Target, Peptidase M15A C-terminal domain-containing protein from Cyanophyceae: MRINLNSAIIPDGNFYWHEATRNGERMPESLDVERNIIKIAQALEEVREFLGNKPMRIHSWYRPPRINRAVGGASHSRHILGDAVDFSIPGENPLAIYDKLDEWWGNRGGLGKSSTFTHIDLRGTRSRWTY

Starting nanobody binder, numbered sequentially along the chain: DVQLQASGGGSVQAGGSLRLSCVASQNIDDLNLIGWYRQVPGSQRERVALIARGAILYAGSVEGRFTISRDNAKNSIYLQMNNLKPEDSAVYYCRALGYRIYWGQGTQVTVSS

Predicted starting complex, target first:
């Protein structure tokens, strides 16, 4: 798929390709990564609505293996696969966001909490942790 | 592509009831964020009721009075509105998430004092 950075990942959606790729610095290196970015983008539309349709700030999304190592990411980080996002909502406590999502996200994937962001992913099994 | 057709609006006196229906042109089993929104002229659409996977969410102003439901066999989404108040008067829209965000055409609800 040809990626337009200024296009919403989900048509008429709220998340853009420039957010997933850090303004094109981190373009998907495979079709599988591209598909994973689309999958989590669709899930983020659900998350946004579940949390009240407030703007979400994307702190980290796709991290190619080299970038992931450079920032100290885990060697098996879902960010390498493109189906993980670290986000915050201005004016909201990321720990409280984690608590709101815990039951509802359920077995769809991982949630990680910190004082500055909430991590969410589509690993397909329940995983919960503190940074 | 999914088309959503809302119906069941009308005029009712305060304290009355109405049931809105929304029929999808395709199987709703694969749709997410199925919900009802409403809009008065000059305002933004506001969420009234939402089915988000296993969760059902209501606006505080309608909780206890409105009930959202779905019937997958009929590709239909419903909003039962009881104890209606004049402030519930609005155009009501159904909405779902599939490959994209889909909106139905509105149905007018008018509640008189």
């Amino acid at each position: 798929m040809r990626i337009n950075l200024n296009s919403a990942i989900i048509p008429d959606g709220n998340f853009y390709w420039h957010e997933a790729t850090r303004n094109g610095e981190r373009m998907p290196e495979s079709l599988d990564v591209e598909r994973n970015i689309i999958k989590i983008a669709q899930a983020l539309e659900e998350v946004r609505e579940f949390l009240g349709n407030k703007p979400m700030r994307i702190h980290s999304w796709y991290r190619p293996p080299r970038i992931n190592r450079a920032v100290g990411g885990a060697s098996h980080s879902r960010h390498i696969l493109g189906d993980a996002v670290d986000f915050s909502i201005p004016g909201e406590n990321p720990l409280a966001i984690y608590d709101k999502l815990d039951e509802w996200w359920g077995n769809r994937g991982g949630l990680g909490k910190s004082s500055t962001f909430t991590h969410i992913d589509l690993r397909g099994t329940r995983s919960r942790w503190t940074y | 592509d999914v088309q959503l057709q809302a119906s069941g609006g009308g005029s009712v006196q305060a304290g009355g009831s109405l049931r809105l229906s929304c029929v999808a042109s395709q199987n709703i089993d694969d749709l997410n964020l199925i919900g009802w929104y409403r809009q008065v002229p000059g305002s933004q659409r506001e969420r009234v009721a939402l089915i988000a996977r296993g969760a059902i969410l209501y606006a505080g102003s309608v909780e206890g009075r409105f009930t959202i439901s779905r019937d997958n066999a009929k590709n239909s989404i419903y909003l039962q509105m009881n104890n209606l108040k004049p402030e519930d008067s609005a155009v009501y829209y159904c909405r779902a998430l599939g490959y994209r965000i889909y909106w139905g055409q509105g149905t007018q609800v008018t509640v008189s004092s």

All structures and binding effects described here are computed predictions, not measurements.

## Mutant 1: R53F

Problem: Could R53F cost the binder some of its grip on the target?

Solution: Yes, the predicted grip loosens sharply. In the binder's CDR2 loop, Arg53 forms a salt bridge with target Glu46 and rests against target Arg108 despite their like charges. Phe53 yields no reliable bound structure, perhaps because a nonpolar ring offers these charged residues no polar partner.

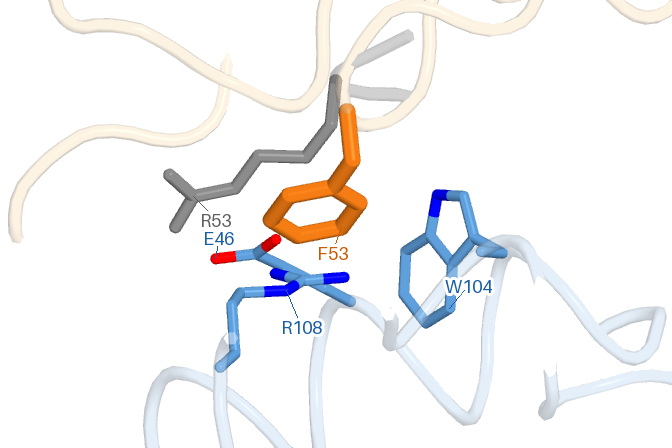
R53F overlaid on the parent pose, with the old side chain gray, the new one orange, and target Glu46, Trp104 and Arg108 blue. In every panel, a dashed line is a polar contact in that particular model; only those that persist from model to model count as bonds in the text.

## Mutant 2: L33Y

Problem: Suppose someone swaps in L33Y. Would that be an upgrade for binding?

Solution: No, a large predicted downgrade. Leu33 in CDR1 lies against Glu45, Glu46 and Glu49 on a target helix. With tyrosine the binder cannot be placed confidently, which suggests the ring is too bulky so close to the helix.

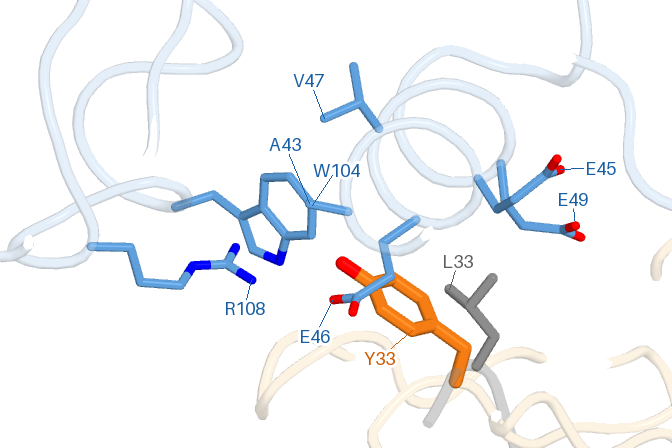
L33Y overlaid on the parent pose, near target Glu45, Glu46 and Glu49.

## Mutant 3: G98D

Problem: Is this binder improved by G98D?

Solution: It appears not; predicted binding worsens greatly. The backbone of Gly98 in CDR3 hydrogen-bonds to target Gln42, whereas the mutant has no dependable pose. Aspartate may crowd this spot or restrict the loop, and it brings negative charge toward an acidic surface.

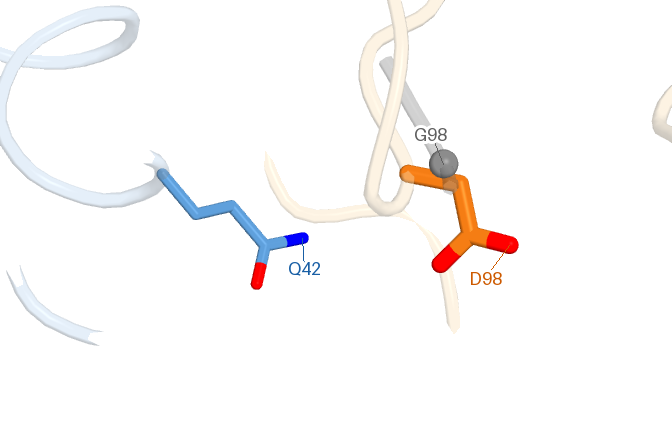
G98D beside target Gln42.

## Mutant 4: G98S

Problem: Compared with the parent sequence, does the G98S version bind better?

Solution: No, predicted binding declines, though less than with aspartate. The complex is too uncertain to show whether the bond to target Gln42 survives. Since even small, neutral serine does harm, the loop may need glycine's flexibility or its lack of a side chain.

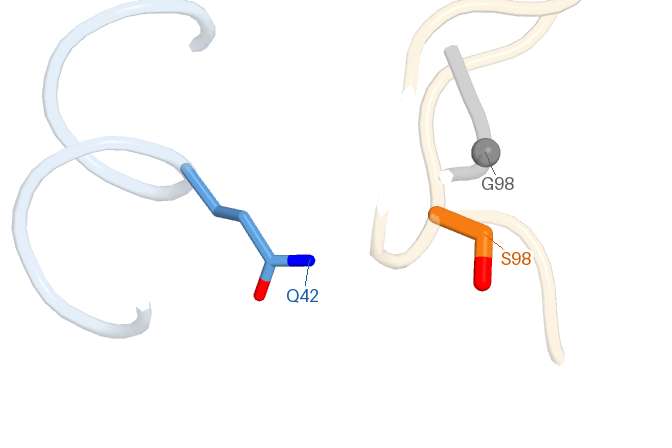
G98S beside target Gln42.

## Mutant 5: L57I

Problem: Does L57I leave the binder's affinity intact?

Solution: Yes, predicted affinity is about the same. Leucine and isoleucine at this CDR2 position both rest on target Phe50, so the hydrophobic contact seems to accept either branching pattern. The parent sequence keeps Leu57.

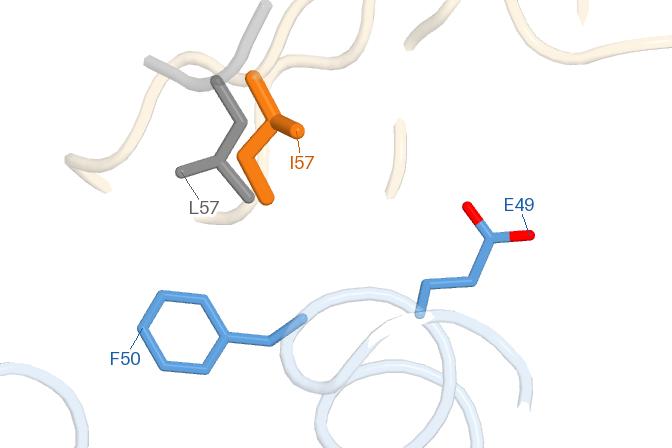
L57I with target Glu49 and Phe50.

## Mutant 6: L57Y

Problem: Could L57Y cost the binder some of its grip?

Solution: Yes, the modelled grip is far looser. Binder Leu57 sits against target Phe50, but no convincing complex emerges with Tyr57. Given that isoleucine is tolerated, the site probably suits a medium aliphatic side chain better than a long ring with a polar tip.

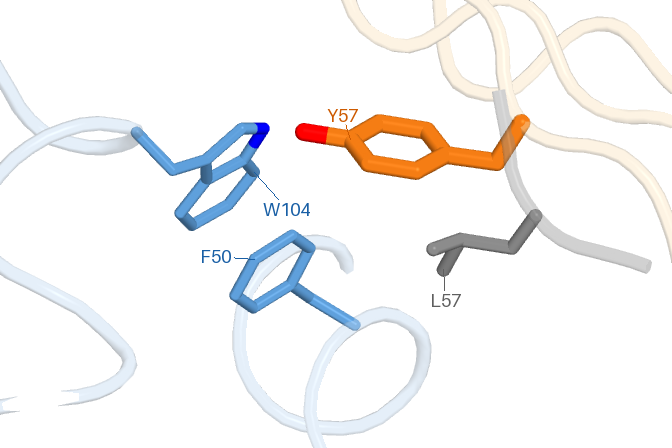
L57Y with target Phe50 and Trp104.

## Mutant 7: R95N

Problem: Suppose R95N is swapped in. Would that be an upgrade?

Solution: No, a predicted downgrade. Arg95 in CDR3 forms a salt bridge with target Glu49, which also engages the binder's framework residues Tyr37 and Arg47. Short, neutral asparagine cannot supply that charge pair, a likely reason the mutant's placement becomes uncertain.

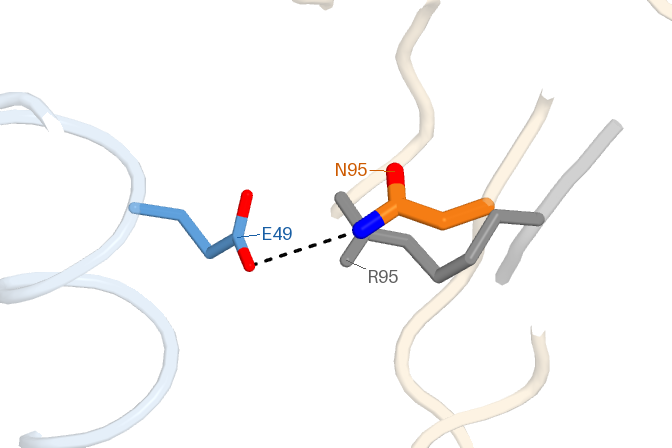
R95N with target Glu49.

## Mutant 8: N32Q/L57W/G98T/I101Y

Problem: Is the binder improved by N32Q/L57W/G98T/I101Y?

Solution: It appears not; computed binding is much worse. In the parent sequence, Asn32, Leu57 and Gly98 meet target Glu46, Phe50 and Gln42 respectively, while Ile101 grazes the target loop from Pro11 to Gly13. The mutant gives no trustworthy structure. No single edit can be blamed, although L57W and G98T resemble earlier unfavorable edits.

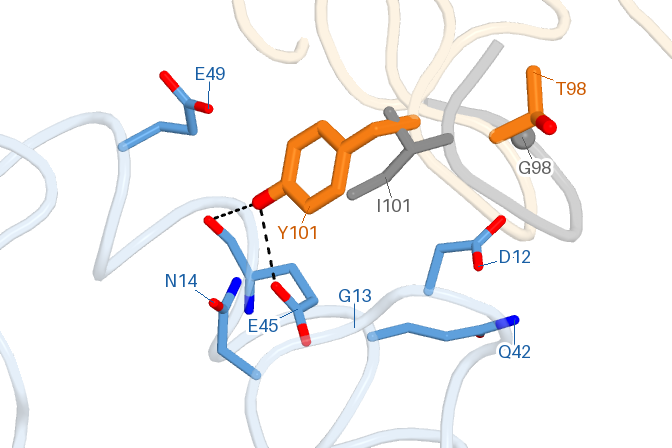
I101Y and G98T with target residues including Asp12, Gly13, Gln42 and Glu45.

## Mutant 9: Y99S

Problem: Set against the parent sequence, does the Y99S version bind better?

Solution: Yes, predicted binding improves, and Y99S is carried forward. Tyr99 in CDR3 only brushes target Ile10 and Pro11. Ser99 does likewise and also skims target Gln42, while binder Ala55 gains contact with target Phe50. Shedding a little-used ring may help the binder settle, though these light contacts do not fully explain the gain.

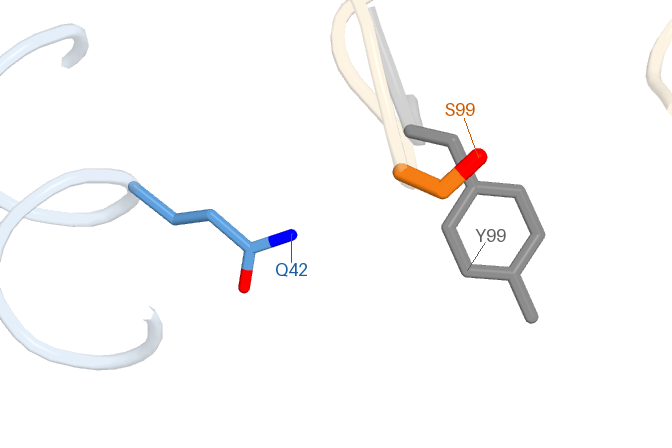
Y99S beside target Gln42.

## Mutant 10: L50A

Problem: Does L50A leave the binder's affinity unchanged?

Solution: No, predicted affinity actually increases, and L50A joins the parent sequence. Ala50 in CDR2 touches target Glu49 as leucine does. Elsewhere, binder Arg53 gains contact with target Trp104, and binder Ile101 meets target Asp12 and forms a backbone-to-backbone hydrogen bond with target Pro11. A smaller side chain plausibly allows a closer fit around Glu49.

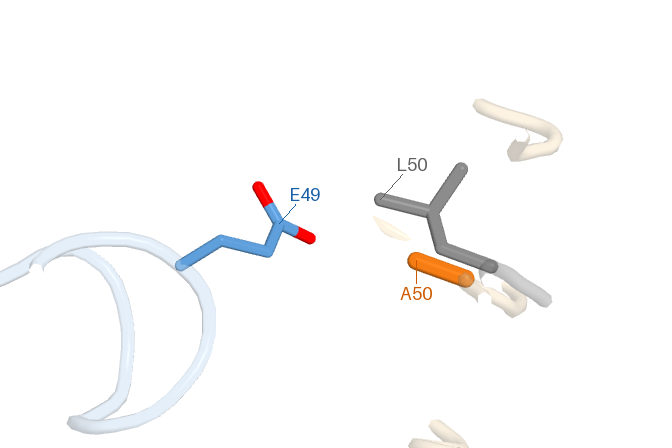
L50A beside target Glu49.

## Mutant 11: A50Q

Problem: Could A50Q cost the binder some of its grip?

Solution: Yes, the predicted grip weakens greatly. Binder Ala50 fits against target Glu49, while Gln50 leaves the binding mode unresolved. Glutamine could in principle hydrogen-bond to glutamate, but alanine outperforms both it and leucine, suggesting a preference for something small and nonpolar.

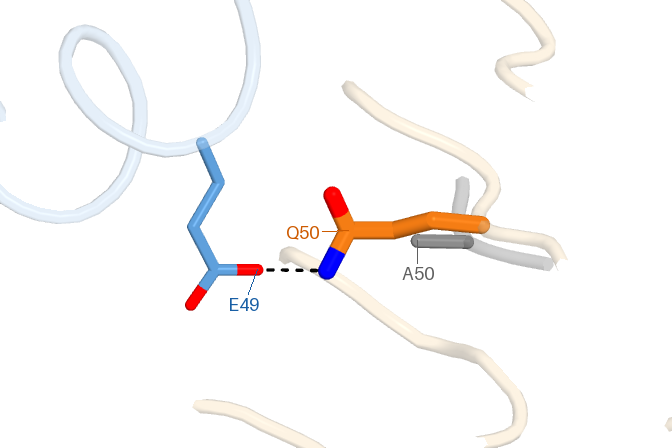
A50Q beside target Glu49.

## Mutant 12: L33F

Problem: Suppose someone introduces L33F. Would binding get an upgrade?

Solution: No, a downgrade is predicted. Binder Phe33 keeps leucine's contacts with target Glu46 and Glu49 but trades Glu45 for Phe50. Binder Tyr37 gains a hydrogen bond to target Asn53, and binder Leu97 reaches target Glu45 and Glu46. However, target Glu49 loses its salt bridge with binder Arg47 and its contact with Ala50, and binder Arg53 lies less snugly on target Glu46. As with tyrosine, the ring seems to disturb the fit.

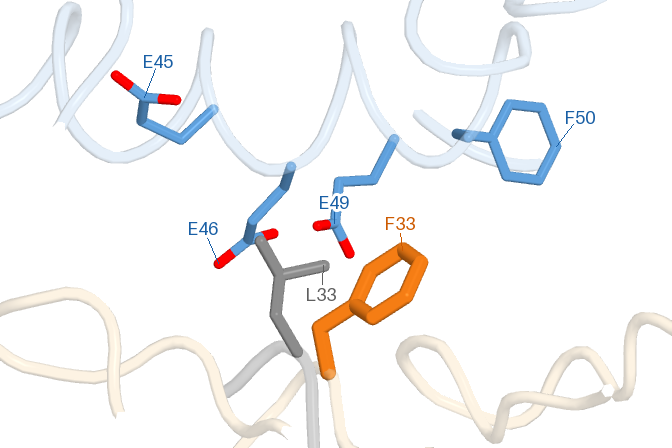
L33F with target Glu45, Glu46, Glu49 and Phe50.

## Mutant 13: I101V

Problem: Is this binder improved by I101V?

Solution: It appears not; predicted binding hardly changes, and Ile101 stays. Both CDR3 residues touch target Asp12 and hydrogen-bond to target Pro11. That bond joins two backbones, which may be why shortening the side chain matters little.

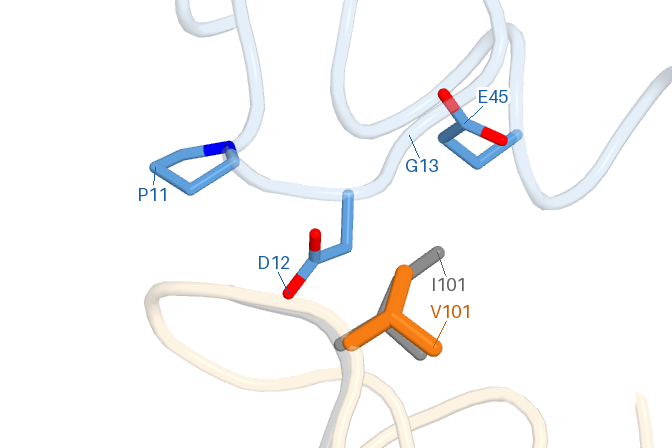
I101V with target Pro11, Asp12, Gly13 and Glu45.

## Mutant 14: R53G/L97F/S99A/R100K

Problem: Compared with the parent sequence, does R53G/L97F/S99A/R100K improve binding?

Solution: No, predicted binding declines steeply. Before the edits, binder Arg53 and Arg100 form salt bridges with target Glu46 and Asp12 respectively, binder Leu97 leans on target Gln42, and binder Ser99 makes only glancing contacts. Afterward, no credible pose is found. Lost polar contact at 53 or added bulk at 97 could contribute, but the effects cannot be separated.

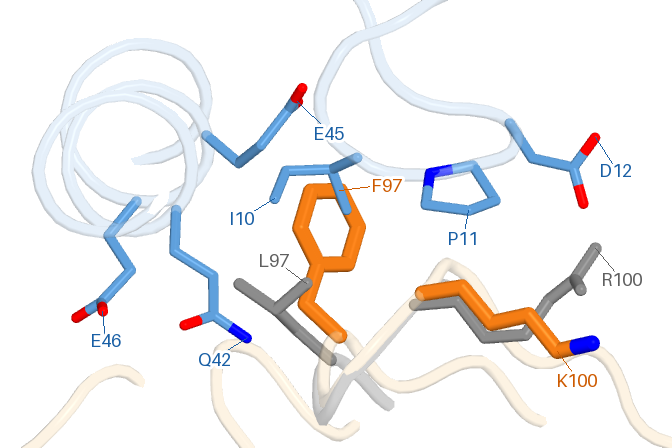
L97F and R100K overlaid on the parent pose, near target Pro11, Asp12, Gln42 and Glu45.

## Mutant 15: L97E

Problem: Does L97E leave the binder's affinity intact?

Solution: No, predicted affinity drops heavily. Binder Leu97 rests on target Gln42, about a helical turn from Glu45 and Glu46. With Glu97 the binder has no clear position on the target, plausibly because those acidic residues repel another carboxylate.

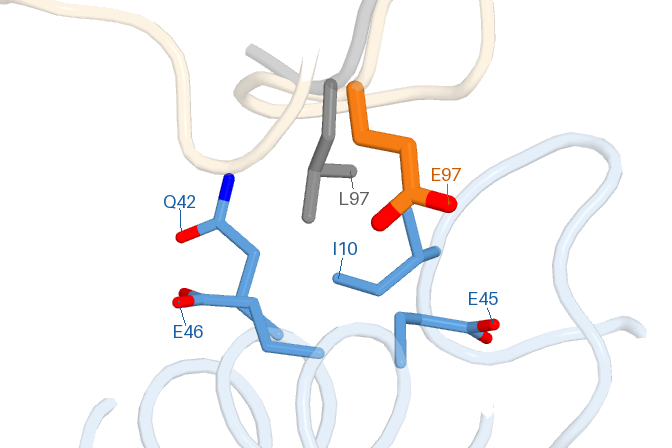
L97E overlaid on the parent pose, with target Ile10, Gln42, Glu45 and Glu46.

## Mutant 16: N32R/L33S/A52I/R53S

Problem: Could N32R/L33S/A52I/R53S cost the binder some of its grip?

Solution: No, the predicted grip tightens greatly, and all four edits are carried forward. In CDR1, where Asn32 simply touches target Glu46, Arg32 adds a salt bridge to it and a hydrogen bond to target Gln42, despite nearing the target's positive Arg108. Ser33 exchanges leucine's packing against glutamates for a hydrogen bond to target Glu49.

In CDR2, Ile52 keeps alanine's backbone hydrogen bond to target Trp104 and now fills space against target Glu46, Glu49, Phe50 and Trp104. Ser53 still touches Trp104 and hydrogen-bonds to target Glu46 and Arg108, replacing arginine's salt bridge and like-charge contact.

Binder Tyr37 gains a hydrogen bond to target Asn53, and binder Leu97 meets target Glu45 and Glu46. Target Glu49 loses its salt bridge with binder Arg47 and its contacts with Ala50 and Leu57. Better polar matching and fuller packing probably outweigh these losses, but no edit can be credited alone.

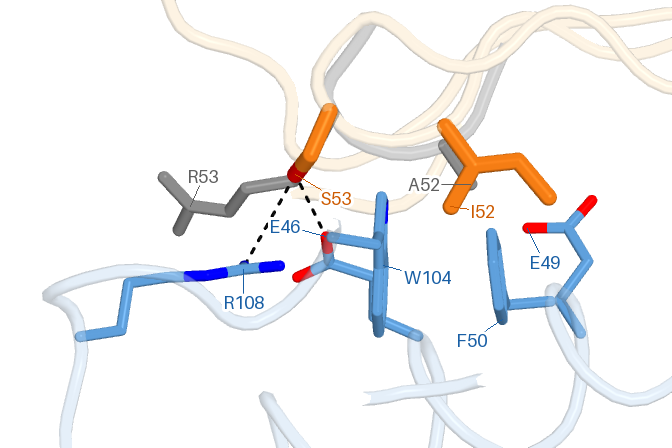
R53S and A52I with target Glu46, Glu49, Phe50, Trp104 and Arg108.

## Mutant 17: S53F/L97V/R100L/I101K

Problem: Suppose someone swaps in S53F/L97V/R100L/I101K. Would that be an upgrade?

Solution: No, a large predicted downgrade, so the parent sequence stands. Binder Phe53 lies against target Trp104 and Arg108, with a backbone bond to Trp104, but lacks serine's hydrogen bonds to Glu46 and Arg108. In CDR3, Val97 trades target Glu45 for Glu49, Leu100 only grazes target Pro11, and Lys101 loses isoleucine's faint contacts.

Binder Arg32 also loses its bond to target Gln42 and its packing there and on Glu46. New contacts from binder Ser33 to target Glu46 and binder Arg47's restored salt bridge apparently cannot compensate. The result echoes R53F, though any of the edits may contribute.

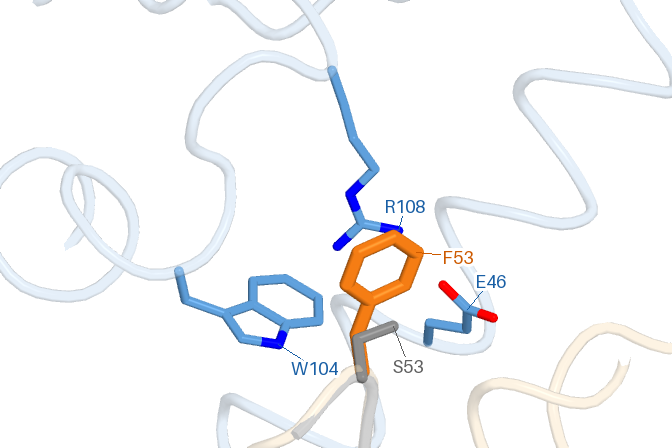
S53F with target Glu46, Trp104 and Arg108.

## What this target wants

The best design overall is mutant 16, carrying N32R/L33S/L50A/A52I/R53S/Y99S relative to the start: DVQLQASGGGSVQAGGSLRLSCVASQNIDDLRSIGWYRQVPGSQRERVAAIISGAILYAGSVEGRFTISRDNAKNSIYLQMNNLKPEDSAVYYCRALGSRIYWGQGTQVTVSS

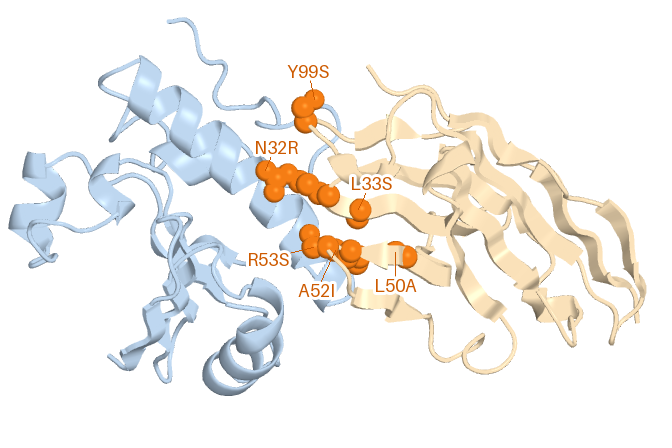
The final complex, with the target pale blue, the binder pale orange, and side chains that differ from the start as orange spheres.

The predictions favor a binder that meets the target helix bearing Gln42, Glu46 and Glu49 with positive charges and hydrogen-bond donors: Arg32, Arg95, small polar Ser33 and Ser53, and framework Tyr37 and Arg47. They favor aliphatic packing from binder Ile52, Ala55 and Leu57 on the target's Phe50 and Trp104 patch, and from binder Leu97 along the helix. The residues at 32, 33, 52 and 53 are supported only as a set.

Small binder residues fare best at Ala50, Gly98 and Ser99, while isoleucine at 57 and valine at 101 are tolerated. The predictions disfavor aromatic rings at 33, 53 and 57, acidic side chains at 97 and 98, glutamine at 50, serine at 98, and trading Arg95 for neutral asparagine.